# Designing a nanobody against a GntR-type helix-turn-helix protein

This site asks a binder to deal with acidic, basic and aromatic side chains at close quarters, spread over helices and adjoining loops. Any charged group it covers gives up water and needs a partner in return. The target is an HTH GntR-type domain-containing protein from Streptomycetaceae, and the binder is a 124-residue nanobody.

Target sequence: MTLMSNEAVQPYQRIVQDVRDEIRSGRWTAGTKLPSTRELAEGYGVAAGTVQRALTELRTAGLIYSHQGRGSFITETASESSEDSTARALRALEEQVADLAARLERIEKGRSD

Starting nanobody: EVQLVESGGRLVRTGGSLRLSCAASGFSFRLYSMGWFRQAPGKEREVVAAIRGASGDTWHADFVKGRFTISRDNAKNTVYLQMNSLKPEDTAVYYCAAASMFVTSIAESSYDYWGQGTQVTVSS

All structures and binding outcomes here are computed predictions, not measurements. Numbering is sequential along each chain, with no antibody scheme. Each mutant changes the nanobody, starting from the best design so far, the incumbent.

1. Ser100Arg changes a CDR3 serine that only grazes target Trp28. Following this change, the complex shows improved predicted binding, and the mutant becomes the incumbent. Arg100 lies against target Trp28 and hydrogen-bonds to the backbone of target Arg27, while binder Tyr32 gains a hydrogen bond to that tryptophan. The longer reach probably helps.

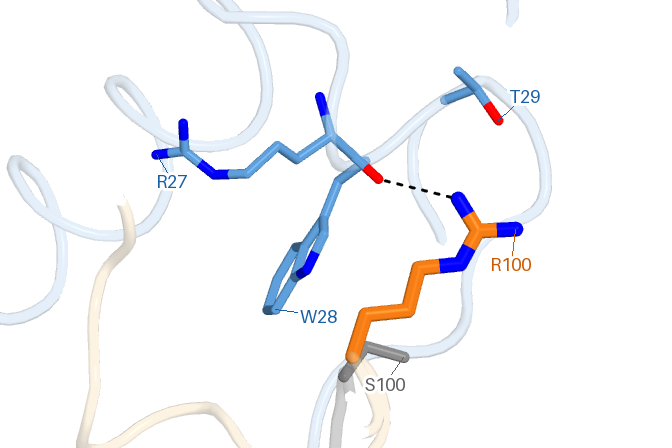
Ser100Arg beside target Arg27, Trp28 and Thr29, with the old side chain gray, the new one orange and target residues blue. Each close-up shows one of several predicted models, with close polar atoms joined by dashes; the text counts only contacts that most of the models share.

2. Ala54Arg + Arg100Val replaces that arginine and a CDR2 alanine that touches target Glu39 and shares a backbone hydrogen bond with target Gly43. Honestly, the modelled mutant looks like a step backward. Arg54 meets target Glu42 instead, and Val100 hardly reaches target Trp28. Losing the Arg100 contacts is a plausible cause, though either change could contribute.

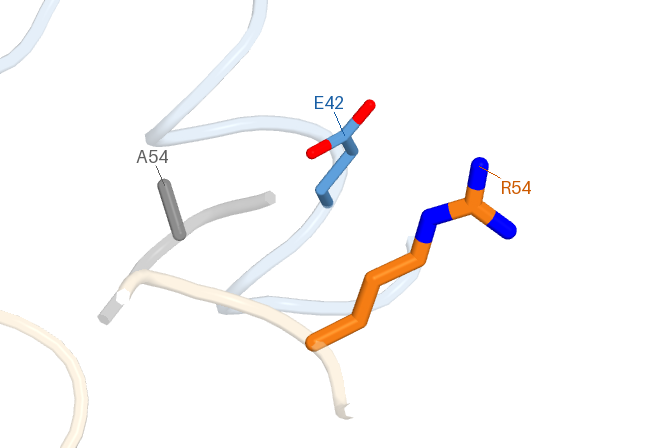
Ala54Arg near target Glu42, with the old binder superposed on the new pose.

3. Ala54Ser + Gly56Arg changes the same alanine and a CDR2 glycine with no stable target contact. With this pair, predicted association seems to improve greatly, and both changes are kept. Ser54 hydrogen-bonds to target Glu42, and binder Arg30 and Asn74 regain hydrogen bonds to the target Gly43 backbone. Arg56 finds no steady partner, but its charge may suit the acidic surface, so the credit cannot be assigned.

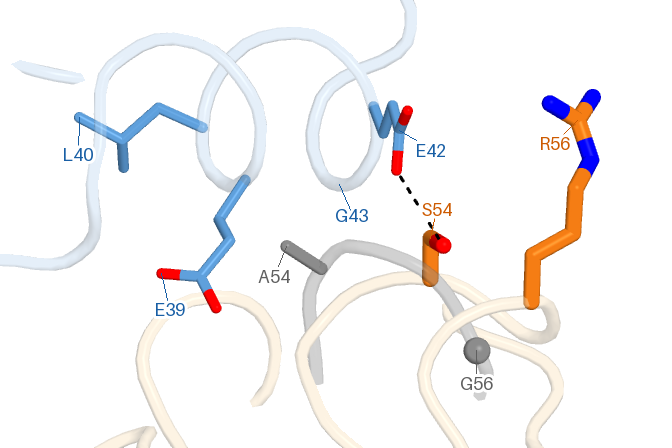
Ala54Ser + Gly56Arg with target Glu39, Leu40, Glu42 and Gly43.

4. Gly26Trp + Ser28Asn alters CDR1, where the glycine backbone hydrogen-bonds to target Arg27, and the serine to target Glu22 and the Asp18 backbone. Relative to the incumbent, the computed interaction is far weaker. Trp26 makes no lasting contact, Asn28 loses the backbone bond to target Glu22, and binder Phe27 and Leu31 each lose a contact. The added bulk may unseat the loop.

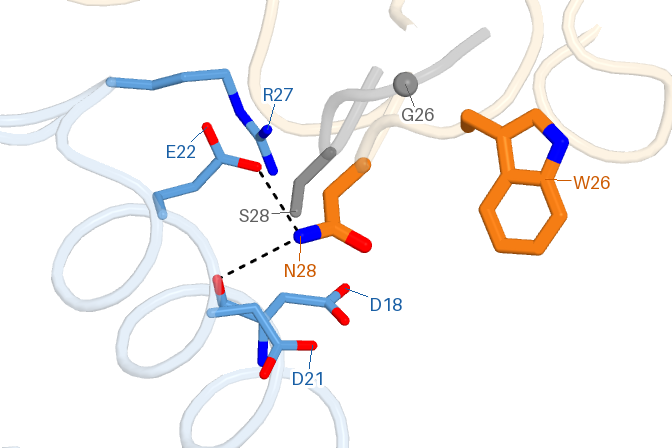
Gly26Trp + Ser28Asn with target Asp18, Asp21, Glu22 and Arg27.

5. Ser28Lys alone replaces the serine held against target Asp18 and Glu22. Predicted binding deteriorates after this change. Lys28 forms salt bridges with target Asp18 and Asp21 but gives up the serine's side-chain hydrogen bonds, which are apparently worth more.

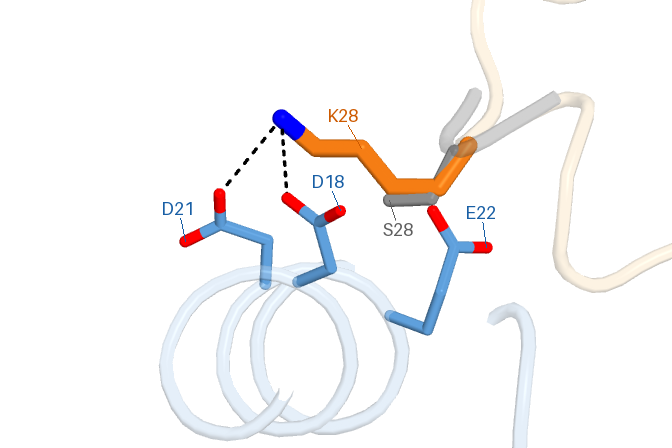
Ser28Lys with target Asp18, Asp21 and Glu22.

6. Ser28Asn + Arg52His changes that serine and a CDR2 arginine salt-bridged to target Glu39. Following these changes, the modelled complex shows severely impaired binding. Asn28 keeps the serine's pattern of contacts, while His52 offers target Glu39 a hydrogen bond in place of the salt bridge. Lost charge pairing may be responsible, but the asparagine could also fit less well.

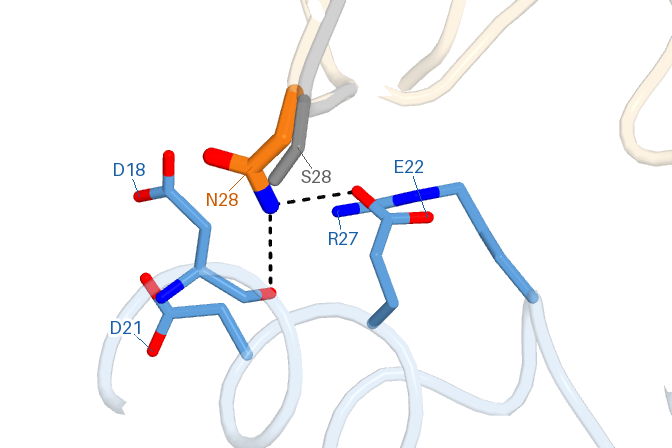
Ser28Asn with target Asp18, Asp21, Glu22 and Arg27.

7. Phe27Trp + Phe102Met replaces phenylalanines resting on target Arg27 and Lys33, respectively. In the prediction, this mutant looks like a setback. Met102 still meets target Lys33, whereas Trp27 only brushes target Glu22 and Arg27, suggesting that the larger ring sits poorly.

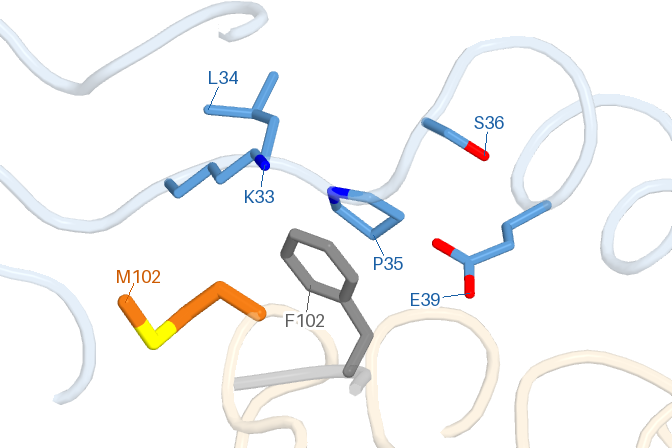
Phe102Met with target Lys33, Pro35 and Glu39.

8. Arg30Ile + Asp57Glu changes an arginine that touches target Tyr44 and bonds to the Gly43 backbone, and an aspartate paired with target Arg38 but close to Glu39 and Glu42. With these changes, computed association seems to deteriorate. Ile30 keeps packing without the hydrogen bond, Glu57 has no steady partner, and binder Asn74 releases target Gly43. The polar losses probably add up.

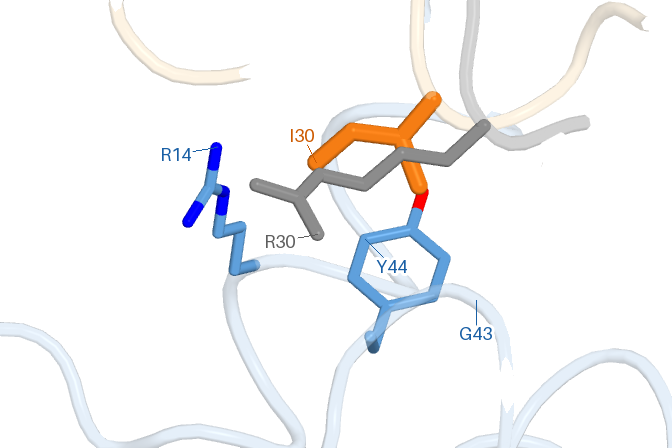
Arg30Ile with target Arg14, Gly43 and Tyr44.

9. Asp57Arg + Phe102Leu reverses the charge facing target Arg38 and replaces the ring on target Lys33. The pair makes the predicted interaction weaker than the incumbent's. Leu102 keeps its contact, but Arg57 sits near target Arg38 without an acidic partner, and binder Arg30 loses its bond to target Gly43. Uncompensated repulsion may contribute.

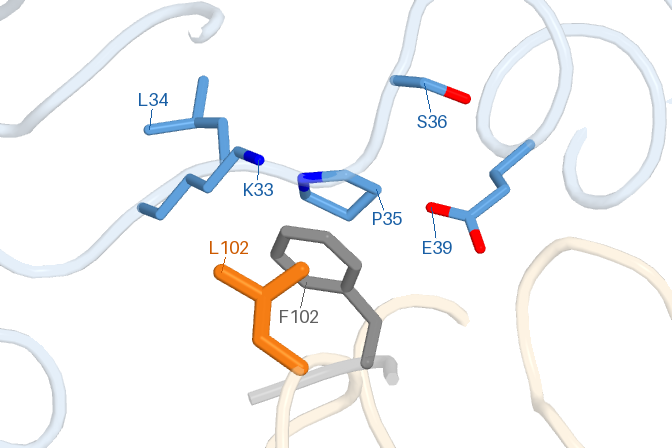
Phe102Leu with target Lys33, Pro35 and Glu39.

10. Phe102Ile changes only the ring against target Lys33. Predicted binding remains comparable, and the incumbent stays. Ile102 preserves that contact, although binder Arg30 and Ser54 lose hydrogen bonds. An aromatic ring seems dispensable here.

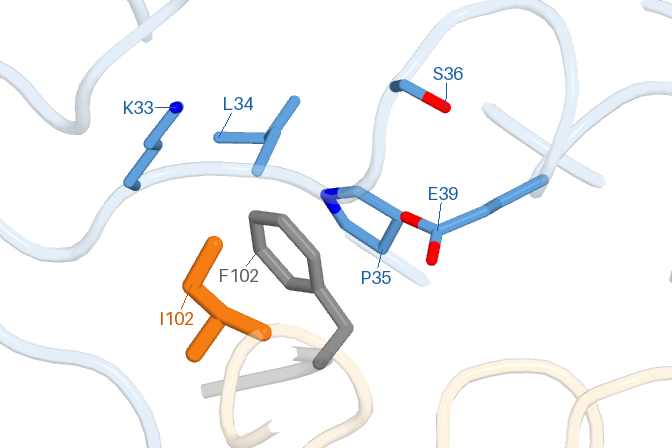
Phe102Ile with target Lys33, Pro35 and Glu39.

11. Arg30Pro + Asp57Arg replaces the arginine at target Gly43 and Tyr44 and the aspartate paired with target Arg38. Following this pair, the complex shows improved predicted binding and gives a new incumbent. Pro30 rests on target Tyr44. Arg57, still near target Arg38, now touches target Glu39 and forms a salt bridge with Glu42, which binder Arg56 also reaches. Since Arg57 finds no such partners in mutant 9, proline may favor a pose that lets it engage.

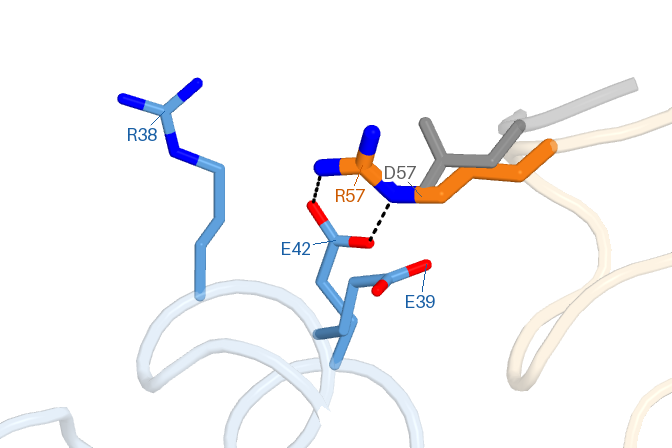
Asp57Arg with target Arg38, Glu39 and Glu42.

12. Ser28Arg + Arg56Asp changes the serine at target Asp18 and Glu22 and an arginine now salt-bridged to target Glu42. Frankly, the modelled mutant looks like a large step backward. Arg28 pairs with target Asp18 and Asp21 but sacrifices the hydroxyl's hydrogen bonds and approaches target Arg27. Asp56 faces target Glu42, so both changes probably introduce repulsion.

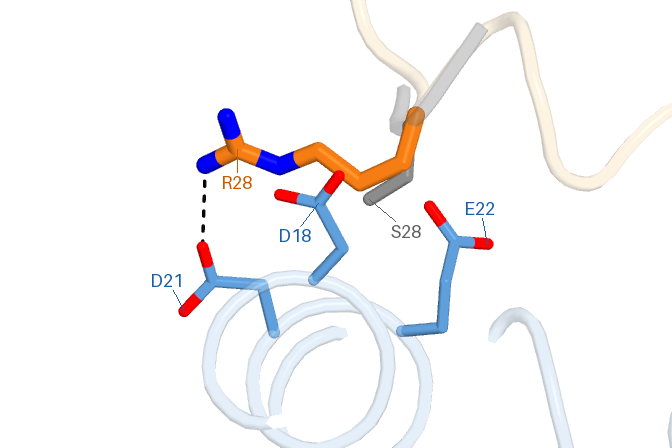
Ser28Arg with target Asp18, Asp21 and Glu22.

13. Pro30Arg + Ser54Gly replaces residues lying against target Tyr44 and Glu42, respectively. With these changes, predicted association seems to deteriorate sharply. Arg30 touches the tyrosine without its former hydrogen bond, Gly54 makes only glancing contacts, and binder Arg57 leaves target Glu39. Both loops may become too flexible.

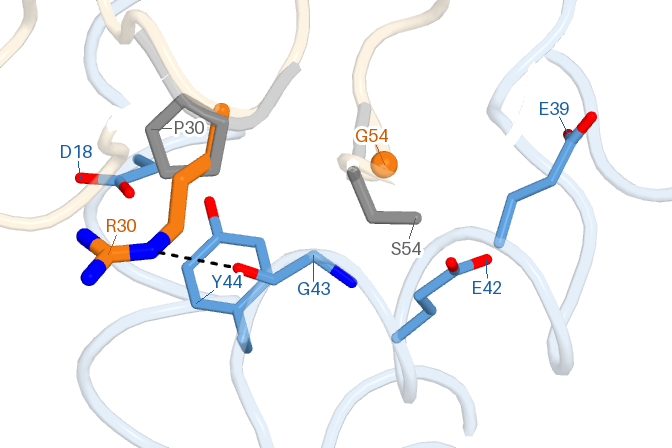
Pro30Arg + Ser54Gly with target Glu39, Glu42, Gly43 and Tyr44.

14. Leu31Met + Arg100Val changes a CDR1 leucine nestled among target Asp18, Val19, Trp28 and Tyr44, and the arginine at target Arg27 and Trp28. Relative to the incumbent, the computed interaction is weaker. Met31 trades target Asp18 for Leu40, while Val100 loses the hydrogen bond and close packing. As in mutant 2, valine seems too short, though neither mutant isolates it.

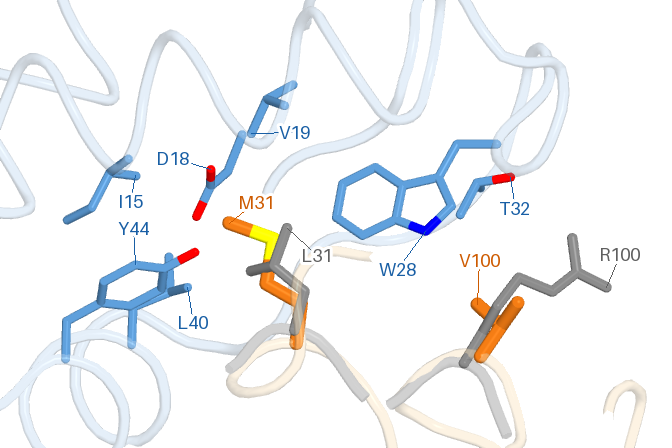
Leu31Met + Arg100Val with target Asp18, Val19, Trp28, Leu40 and Tyr44.

15. Pro30Asn alone replaces the proline on target Tyr44. Modelled binding declines after this change. Asn30 keeps that contact and adds a hydrogen bond to the target Gly43 backbone, yet binder Arg56 loses target Glu42 and binder Arg57 loses target Glu39. This supports the idea that proline helps position CDR2 indirectly.

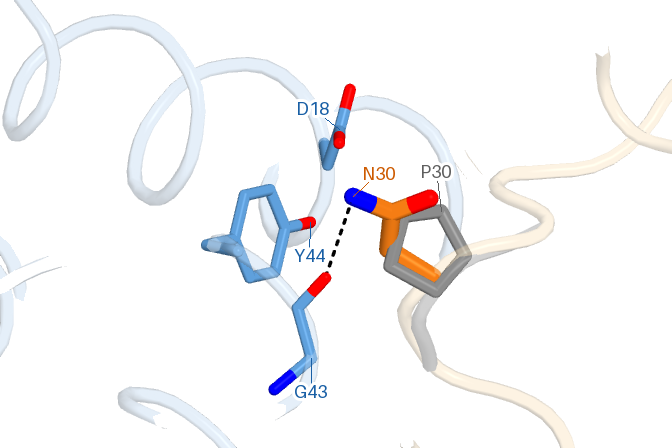
Pro30Asn with target Asp18, Gly43 and Tyr44.

16. Met101Arg + Phe102Ser alters CDR3, where methionine touches target Pro35 and Glu39, and phenylalanine touches target Thr32 and Lys33. Following these changes, the complex shows impaired predicted binding. Arg101 finds no stable contact, and Ser102 meets target Pro35 instead. This stretch appears to prefer nonpolar partners.

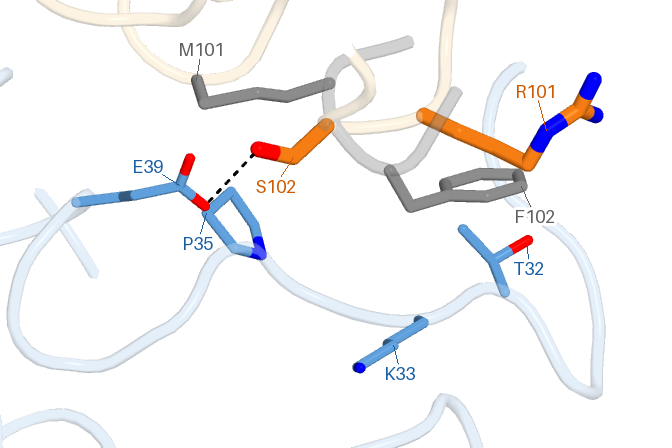
Met101Arg + Phe102Ser with target Thr32, Lys33, Pro35 and Glu39.

17. Leu31Thr + Met101Ile puts beta-branched residues in place of the leucine beside target Trp28 and Tyr44 and the methionine on target Pro35 and Glu39. The mutant looks like a major setback in the prediction. No reliable pose emerges, so contacts cannot explain the result, although lost hydrophobic packing is a reasonable guess.

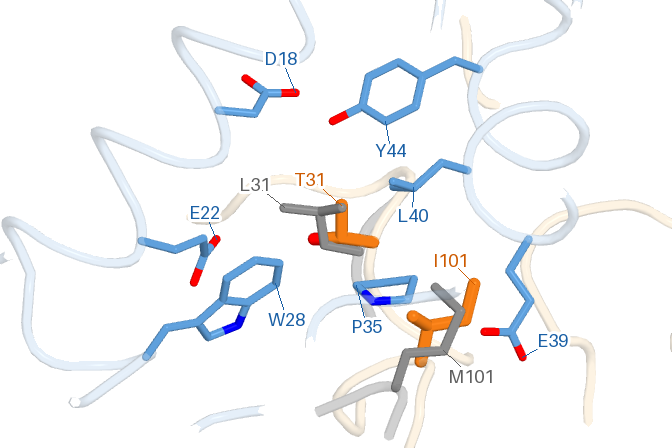
Leu31Thr + Met101Ile with target Asp18, Trp28, Pro35, Glu39 and Tyr44.

18. Tyr32Asp replaces a CDR1 tyrosine hydrogen-bonded to target Glu22 and Trp28. With this change, predicted association seems to fall off steeply, and the binder cannot be placed with confidence. Aspartate presumably lacks the reach for those bonds and would bring negative charge toward target Glu22.

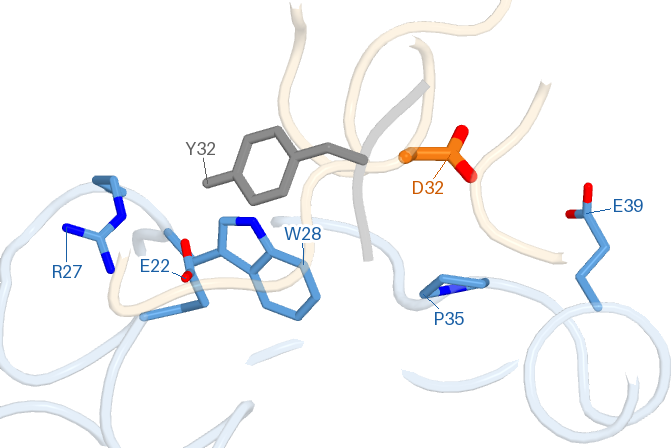
Tyr32Asp superposed on the earlier design's pose, with target Glu22, Arg27 and Trp28.

The best design overall is mutant 11, carrying Arg30Pro + Ala54Ser + Gly56Arg + Asp57Arg + Ser100Arg. It is predicted to bind far better than the starting nanobody, with a confidently modelled interface.

Final nanobody: EVQLVESGGRLVRTGGSLRLSCAASGFSFPLYSMGWFRQAPGKEREVVAAIRGSSRRTWHADFVKGRFTISRDNAKNTVYLQMNSLKPEDTAVYYCAAARMFVTSIAESSYDYWGQGTQVTVSS

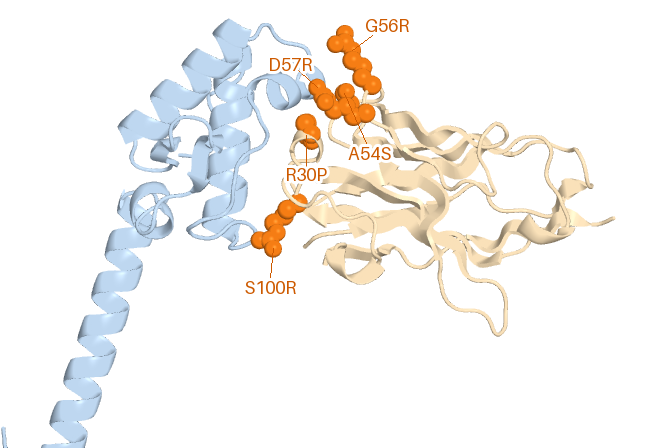
The whole final complex, with the target pale blue, the binder pale orange and side chains that differ from the start as orange spheres.

The predictions favor a closely fitted CDR1. Binder Ser28 supplies a small hydroxyl at target Asp18 and Glu22, binder Leu31 fills the space by target Val19, Trp28 and Tyr44, and binder Tyr32 links target Glu22 and Trp28. Binder Gly26 and Phe27 are best left against target Arg27, with proline at position 30 when arginine occupies 57.

In CDR2, they favor serine at 54 and arginines at 52, 56 and 57, facing target Glu39 and Glu42. In CDR3, they favor arginine at 100 to reach target Trp28 and the Arg27 backbone, methionine at 101, and a hydrophobic residue such as phenylalanine or isoleucine at 102.

They argue against long cationic residues at binder position 28, asparagine in place of Pro30, and aspartate at 32. On the less direct evidence of paired changes, they also disfavor tryptophan at 26 or 27, threonine at 31, loss of positive charge at 52 or 56, and valine at 100. A new salt bridge or hydrogen bond is expected to help only if it outweighs the contacts it displaces.